Designing a minibinder against a winged helix-turn-helix protein

The target is a winged helix-turn-helix domain-containing protein from Actinomycetota, possibly just one domain of it.

Target sequence: MLAIGRWSLDIDAHTFRIDDEPVSLTNIEFAIVELLMGHPDTVFSKRQVYELCWGEPYMVDDNTVTAHISKIRAKLRASGTDGYIRTVWGLGVKLAVPR

Starting binder sequence: GMRRLAREFERRVERAMEEAVRRAGGSKRLRRRLFERAYDYMLGEAVVMVKRYLREEHGFDIDEEESEKEFYTHFEILADIADNILERYMERYR

All structures and binding effects here are model predictions, so experiments might tell a different story.

1. E76G removes a side chain from the binder's third helix, where Glu76 rests against the target's Ala74 and forms a salt bridge with its Arg77. Predicted binding is about the same, and the starting sequence remains the working design. Gly76 only grazes Ala74, but the binder's Thr73 picks up a hydrogen bond to Arg77, which may offset the lost bridge.

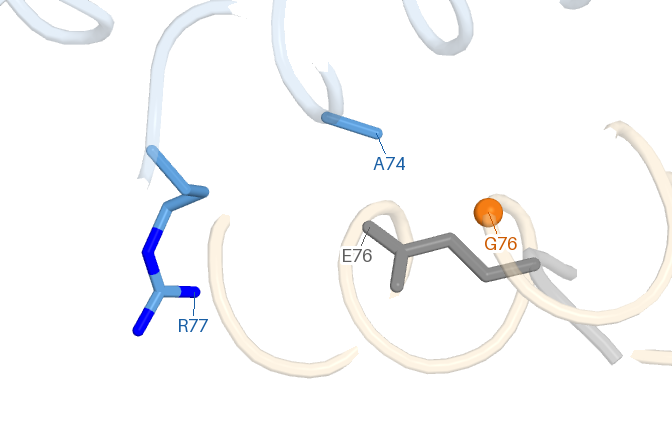
E76G beside the target's Ala74 and Arg77, with the old side chain in gray, the new one in orange and target residues in blue. Each close-up shows one of several predicted models, with close polar atoms joined by dashes; the text counts only contacts that most of the models share.

2. F75W enlarges a ring in the binder's third helix that lies against Ala67 and Ser70 of a target helix. This mutant is a far poorer predicted binder and is dropped. It has no reliable placement on the target, so its contacts can't be interpreted. The indole may simply be too big for the space over these small residues.

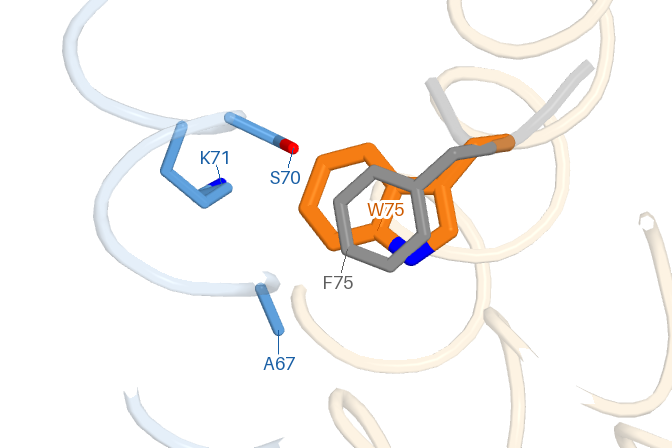
F75W with the target's Ala67, Ser70 and Lys71.

3. F71Y adds a hydroxyl to Phe71, a third-helix residue that touches the target's Thr66. The result is a far better predicted binder, which becomes the working design. Tyr71 sits against the target's Ser70 and hydrogen-bonds to it. The binder's Leu43 and Phe75 also reach the target's Lys71, although Leu43 loses touch with Ala67. The likely advantage is that tyrosine keeps the ring while offering a partner to an otherwise polar spot on the target.

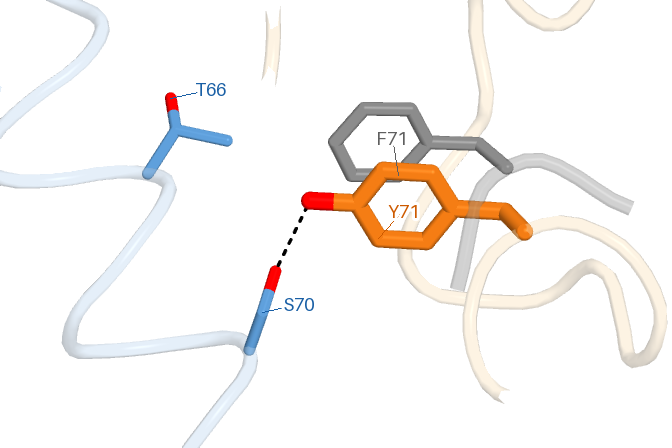
F71Y with the target's Thr66 and Ser70.

4. D83L puts a hydrophobic side chain farther along the third helix, where Asp83 forms a salt bridge with the target's Lys71. The mutant is a much poorer predicted binder and is set aside. The binder docks differently, with Leu83 against the target's Trp89. That suggests the charge pair helps set the binder's orientation, a job leucine cannot do.

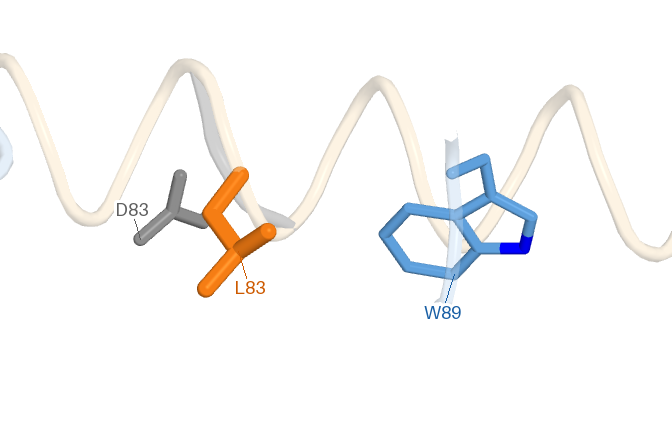
D83L with the target's Trp89, the earlier binder overlaid on the mutant's pose.

5. F75W is now tested alongside Tyr71, with the binder's Phe75 touching the target's Ala67, Ser70 and Lys71. Again it gives a far poorer predicted binder, so Phe75 stays. No dependable binding mode emerges. Seeing this in both backgrounds supports the idea of a snug site with little room beyond a phenyl ring.

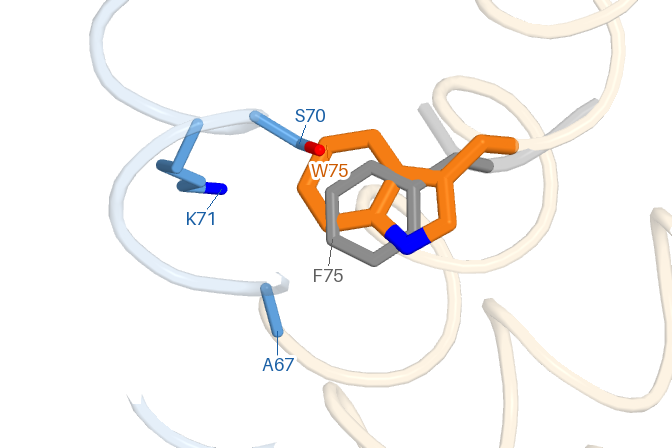
F75W in the Tyr71 background, with the target's Ala67, Ser70 and Lys71.

6. Y39W changes a residue in the binder's second helix that hydrogen-bonds to the target's Lys71. This one is a poorer predicted binder and is not kept. Trp39 leans on the target's His68, while the binder's Leu43 loses its own contact there. Tryptophan has no hydroxyl to accept a hydrogen bond from lysine, and its bulk may also disturb Leu43.

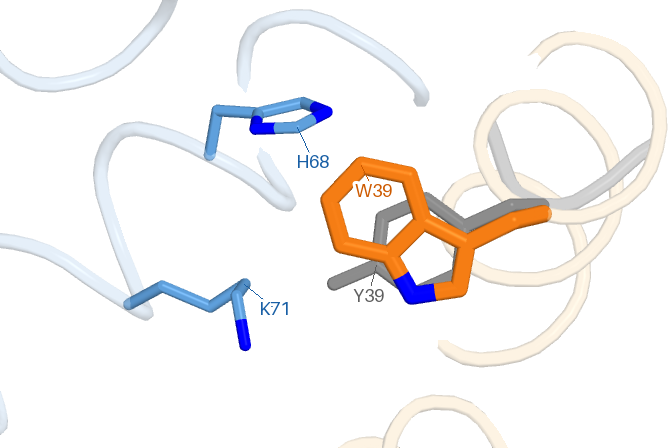
Y39W with the target's His68 and Lys71.

7. S67D adds a negative charge in the loop before the binder's third helix, where Ser67 has no lasting contact with the target. The mutant is neither a better nor a poorer predicted binder, so the working design stands. Asp67 finds no partner either, which probably explains the indifference. The binder's nearby Glu65 slips off the target's Thr66 at no evident cost.

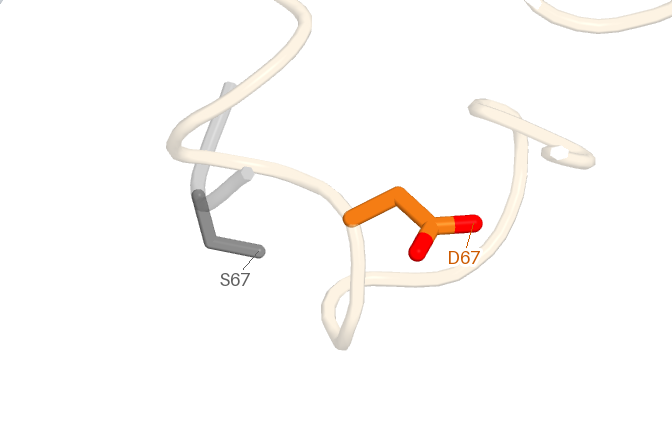
S67D with the earlier binder overlaid on the mutant's pose and no target residue near enough to draw.

8. Y72S trims a third-helix ring that lies against the target's Ser70 and Arg73. Predicted binding hardly moves, and Tyr72 is retained. Ser72 only brushes the target's Arg77, and the binder's Tyr71 no longer nestles against Ser70. The ring at position 72 apparently contributes little in this background.

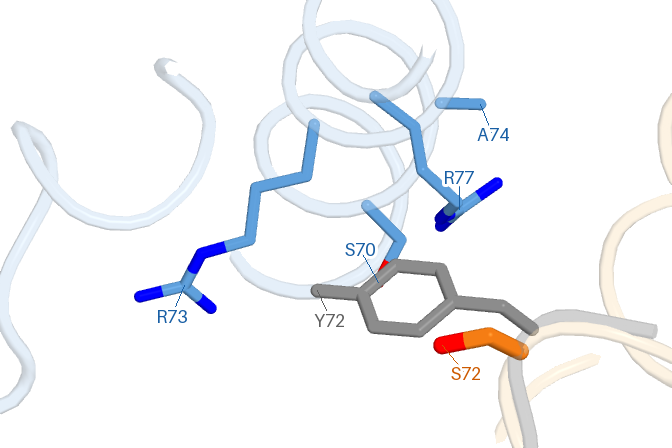
Y72S with the target's Ser70, Arg73, Ala74 and Arg77.

9. E70P places proline near the start of the binder's third helix, replacing a glutamate with no persistent target contact. This yields a better predicted binder, and the working design now carries both F71Y and E70P. Pro70 makes no steady contact itself, but the preceding loop rearranges. The binder's Glu64 hydrogen-bonds to the backbone of the target's Gly90, and its Glu66 leaves the target's Arg73 to touch Thr66 and form a salt bridge with Lys46. The binder's Glu65 comes off Thr66, and its Tyr71 loses close packing with Ser70 while keeping the hydrogen bond. Proline is often comfortable in a helix's first turn, and its rigidity plausibly helps position the loop.

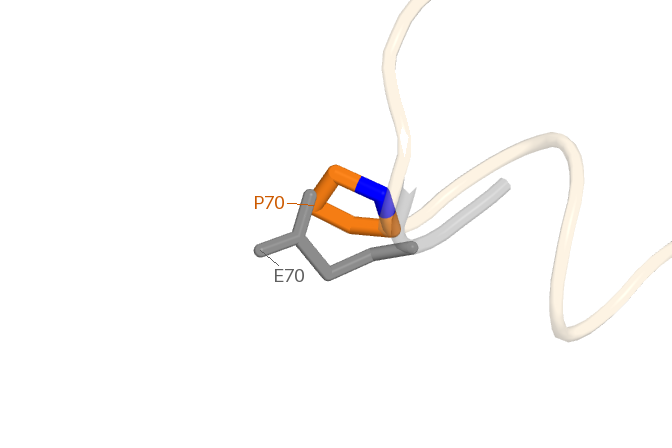
E70P, with no target residue near enough to draw.

10. R37K swaps one positive side chain for another in the binder's second helix, where Arg37 forms a salt bridge with Glu56 in a target loop. The mutant is an equally good predicted binder, and Arg37 stays. Lys37 keeps the bridge and adds a hydrogen bond to the target's Tyr50, while the binder's Glu66 loses its bridge to Lys46. Either cation seems able to serve Glu56.

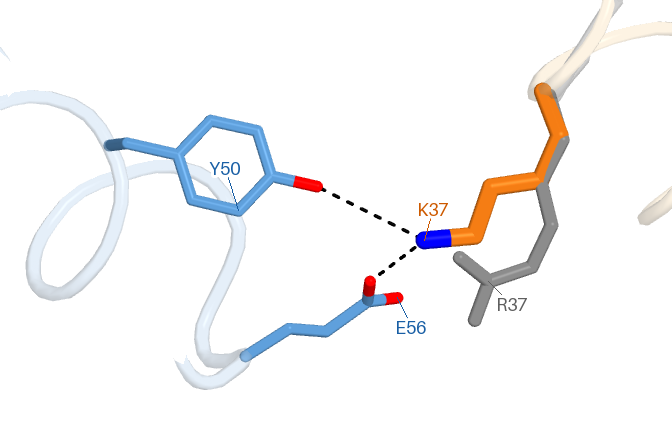
R37K with the target's Tyr50 and Glu56.

11. Y72D introduces an acid at the binder's Tyr72, which in the current working design rests on the target's Arg77. A poorer predicted binder results, and the substitution is discarded. Asp72 does touch Arg77 and form a salt bridge with it, but the binder's Glu64 loses its hydrogen bond to the target's Gly90. An exposed charge pair may gain too little to repay the cost of shedding water, and aspartate is also a weak helix former.

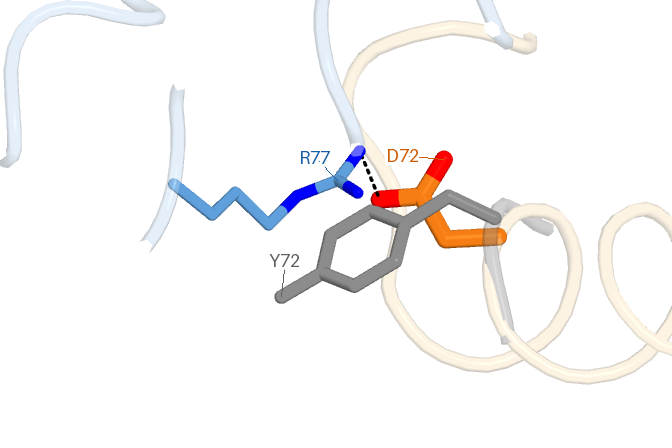
Y72D with the target's Arg77.

12. Y72R tries the opposite charge in place of the same binder ring lying on the target's Arg77. It too is a poorer predicted binder, so Tyr72 remains. Arg72 still contacts Arg77, bringing like charges close together, and repulsion is a reasonable guess at the cause. Since aspartate also loses ground and serine was tolerated earlier, the position may simply prefer an uncharged residue.

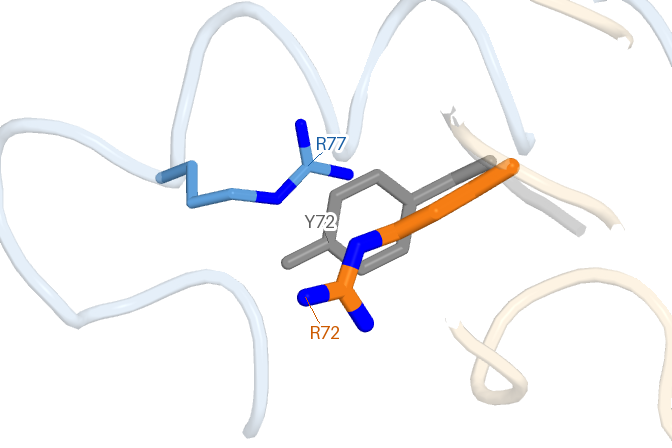
Y72R with the target's Arg77.

13. E76A shortens the binder's Glu76, which still touches the target's Ala74 and pairs with Arg77. The mutant comes out a poorer predicted binder and is left behind. Ala76 has no steady contact, and the binder's loop loses both the Glu64 hydrogen bond to Gly90 and the Glu66 bridge to Lys46. Glycine was tolerated here in the starting design, so losing the Arg77 bridge is not a sufficient explanation. The loop changes may contribute.

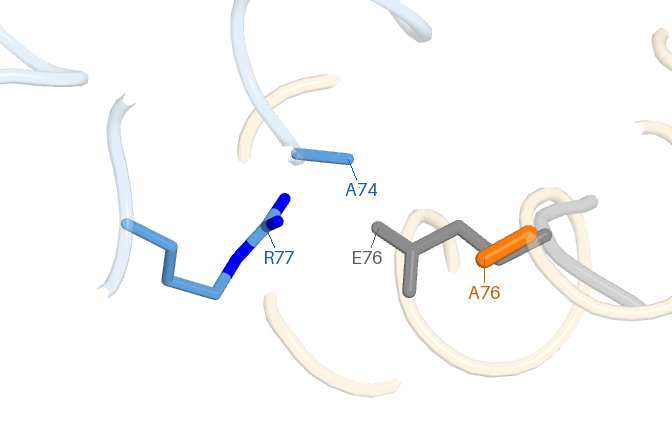
E76A with the target's Ala74 and Arg77.

14. F75E puts a charge where the binder's Phe75 covers the target's Ala67, Ser70 and Lys71. This is a far poorer predicted binder, and it is not carried forward. The binder shifts to another pose, in which Glu75 touches Lys71 without forming a salt bridge. Taken with the tryptophan results, this suggests that the site needs both hydrophobic character and the right size.

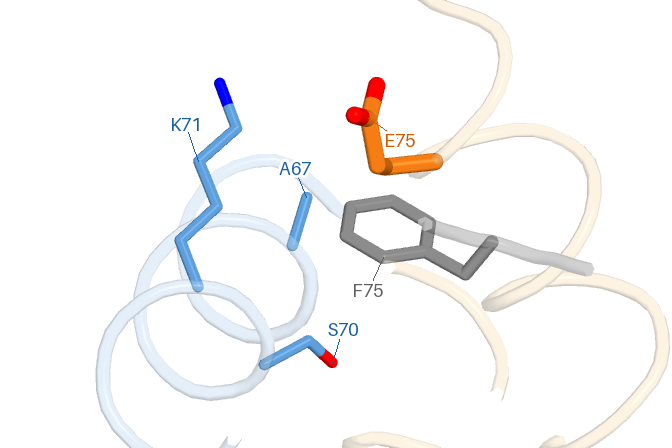
F75E with the target's Ala67, Ser70 and Lys71.

15. E66W brings a large aromatic into the binder's loop, where Glu66 pairs with the target's Lys46 and touches Thr66. The outcome is a much poorer predicted binder, so Glu66 is kept. Yet Trp66 is well surrounded, touching the target's Lys46, Thr66, Ile69, Ser70, Arg73, Thr87 and Val93. It hydrogen-bonds to the Thr66 backbone, and its own backbone bonds to Arg73. The binder's Glu64 gains contact with Thr87 but loses its bond to Gly90. Wedging in the indole may strain the loop, though the contacts alone don't explain the drop.

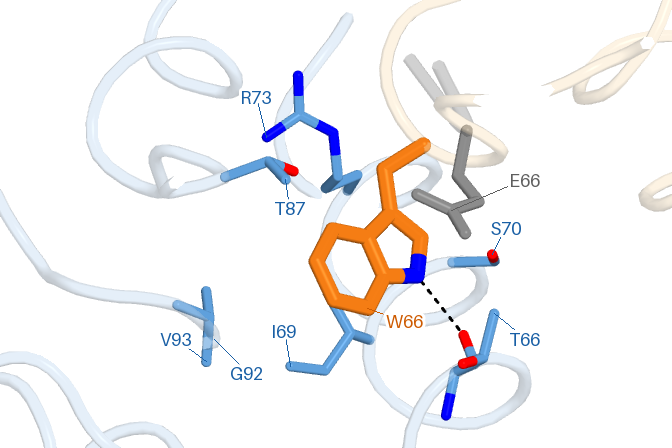
E66W with the target's Thr66, Ile69, Ser70, Arg73, Thr87, Gly92 and Val93.

16. E76K reverses the charge of the binder glutamate that meets the target's Ala74 and Arg77. As a predicted binder the mutant is on a par with the working design, which is unchanged. Lys76 makes no lasting contact, and the binder's Glu66 loses its bridge to Lys46. Both salt bridges therefore look dispensable, and the flexible lysine can presumably turn away from Arg77.

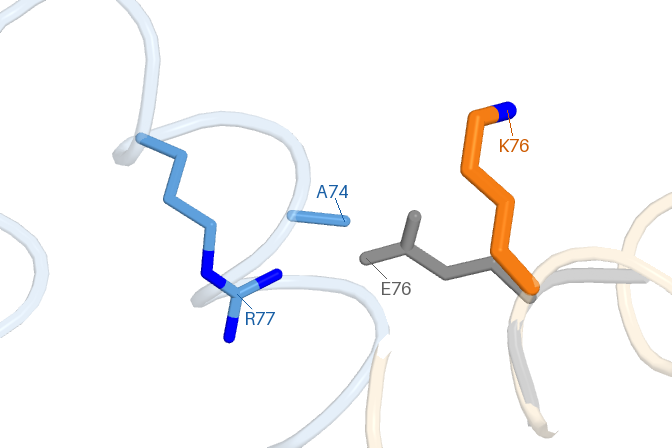
E76K with the target's Ala74 and Arg77.

17. E66F tries a smaller aromatic in place of the loop glutamate that contacts the target's Lys46 and Thr66. Predicted binding is essentially level, and the substitution is not adopted. Phe66 just skims the target's Trp89, the binder's Glu65 reaches Thr87, and its Glu64 loses the bond to Gly90. Those same polar links were lost with tryptophan, so that mutant's trouble more likely came from how its bulk lodged against the target.

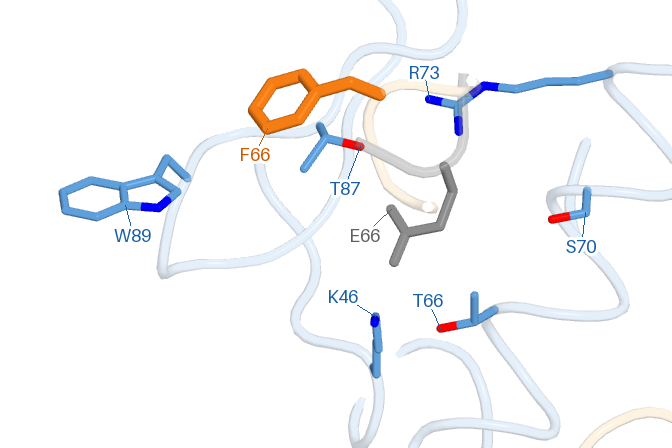
E66F with the target's Lys46, Thr66, Ser70, Arg73, Thr87 and Trp89.

18. R37L removes the positive charge that pairs the binder's second helix with the target's Glu56. The mutant is a far poorer predicted binder and is rejected. Leu37 makes no consistent contact, and the binder's Glu64 loses its bond to Gly90. Because lysine is tolerated and E66F sheds the Gly90 bond without penalty, the missing charge is the likeliest cause.

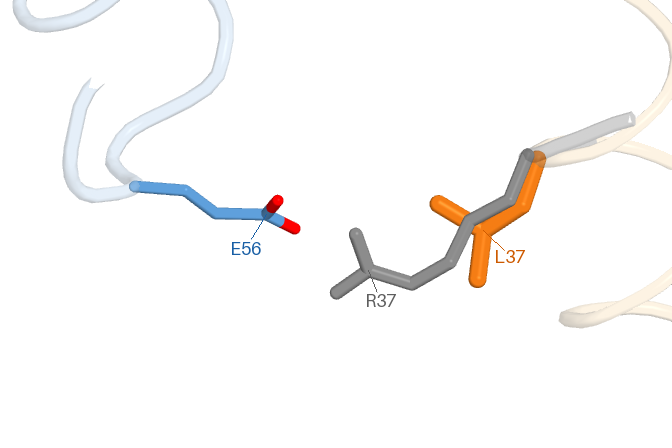
R37L with the target's Glu56.

19. E76Q neutralizes the binder's Glu76, beside the target's Ala74 and Arg77, while keeping roughly its shape. It is a comparable predicted binder, so Glu76 stays. Gln76 has only fleeting contact with Ala74 and no salt bridge. With glycine, lysine and glutamine all tolerated, charge seems unimportant here, and the alanine result remains unexplained.

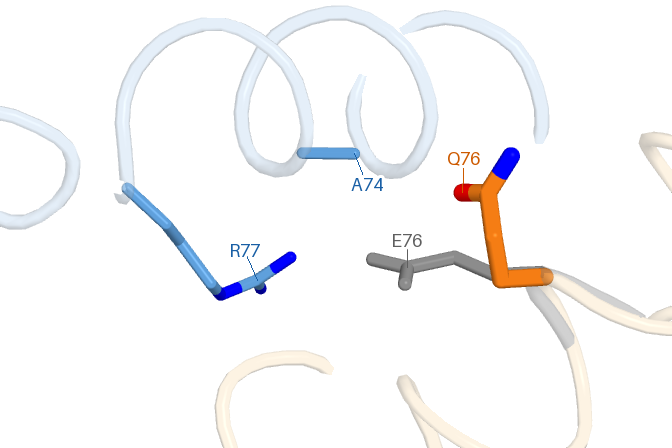
E76Q with the target's Ala74 and Arg77.

The best design overall combines F71Y and E70P and is a far better predicted binder than the starting design, with a confidently modelled interface.

Its sequence: GMRRLAREFERRVERAMEEAVRRAGGSKRLRRRLFERAYDYMLGEAVVMVKRYLREEHGFDIDEEESEKPYYTHFEILADIADNILERYMERYR

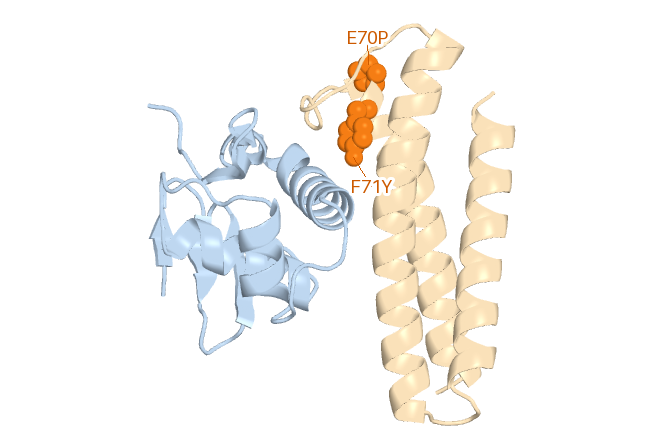
The whole final complex, with the target in pale blue, the binder in pale orange and the side chains that differ from the start as orange spheres.

The predictions favor a binder that covers the target helix running from Asn63 to Arg77. At the center they want phenylalanine at binder position 75, over the target's Ala67, Ser70 and Lys71, and tyrosine at 71 to hydrogen-bond with Ser70. The binder's Leu43 and Val47 extend this hydrophobic face, and its Asp40 hydrogen-bonds to the target's Trp54 and His68, though none of these was varied.

Around that center, the predictions favor arginine or lysine at binder position 37 for the target's Glu56, aspartate at 83 for its Lys71, and tyrosine over tryptophan at 39. Proline at 70 helps, apparently by shaping the loop. Binder positions 67 and 76 are more forgiving, apart from alanine at 76, and 66 accepts glutamate or phenylalanine.

The substitutions to avoid are tryptophan at 39, 66 or 75, an acid at 75, a charge of either sign at 72, and leucine in place of the charged residues at 37 and 83. Extra contacts or a new salt bridge do not by themselves make a better predicted binder.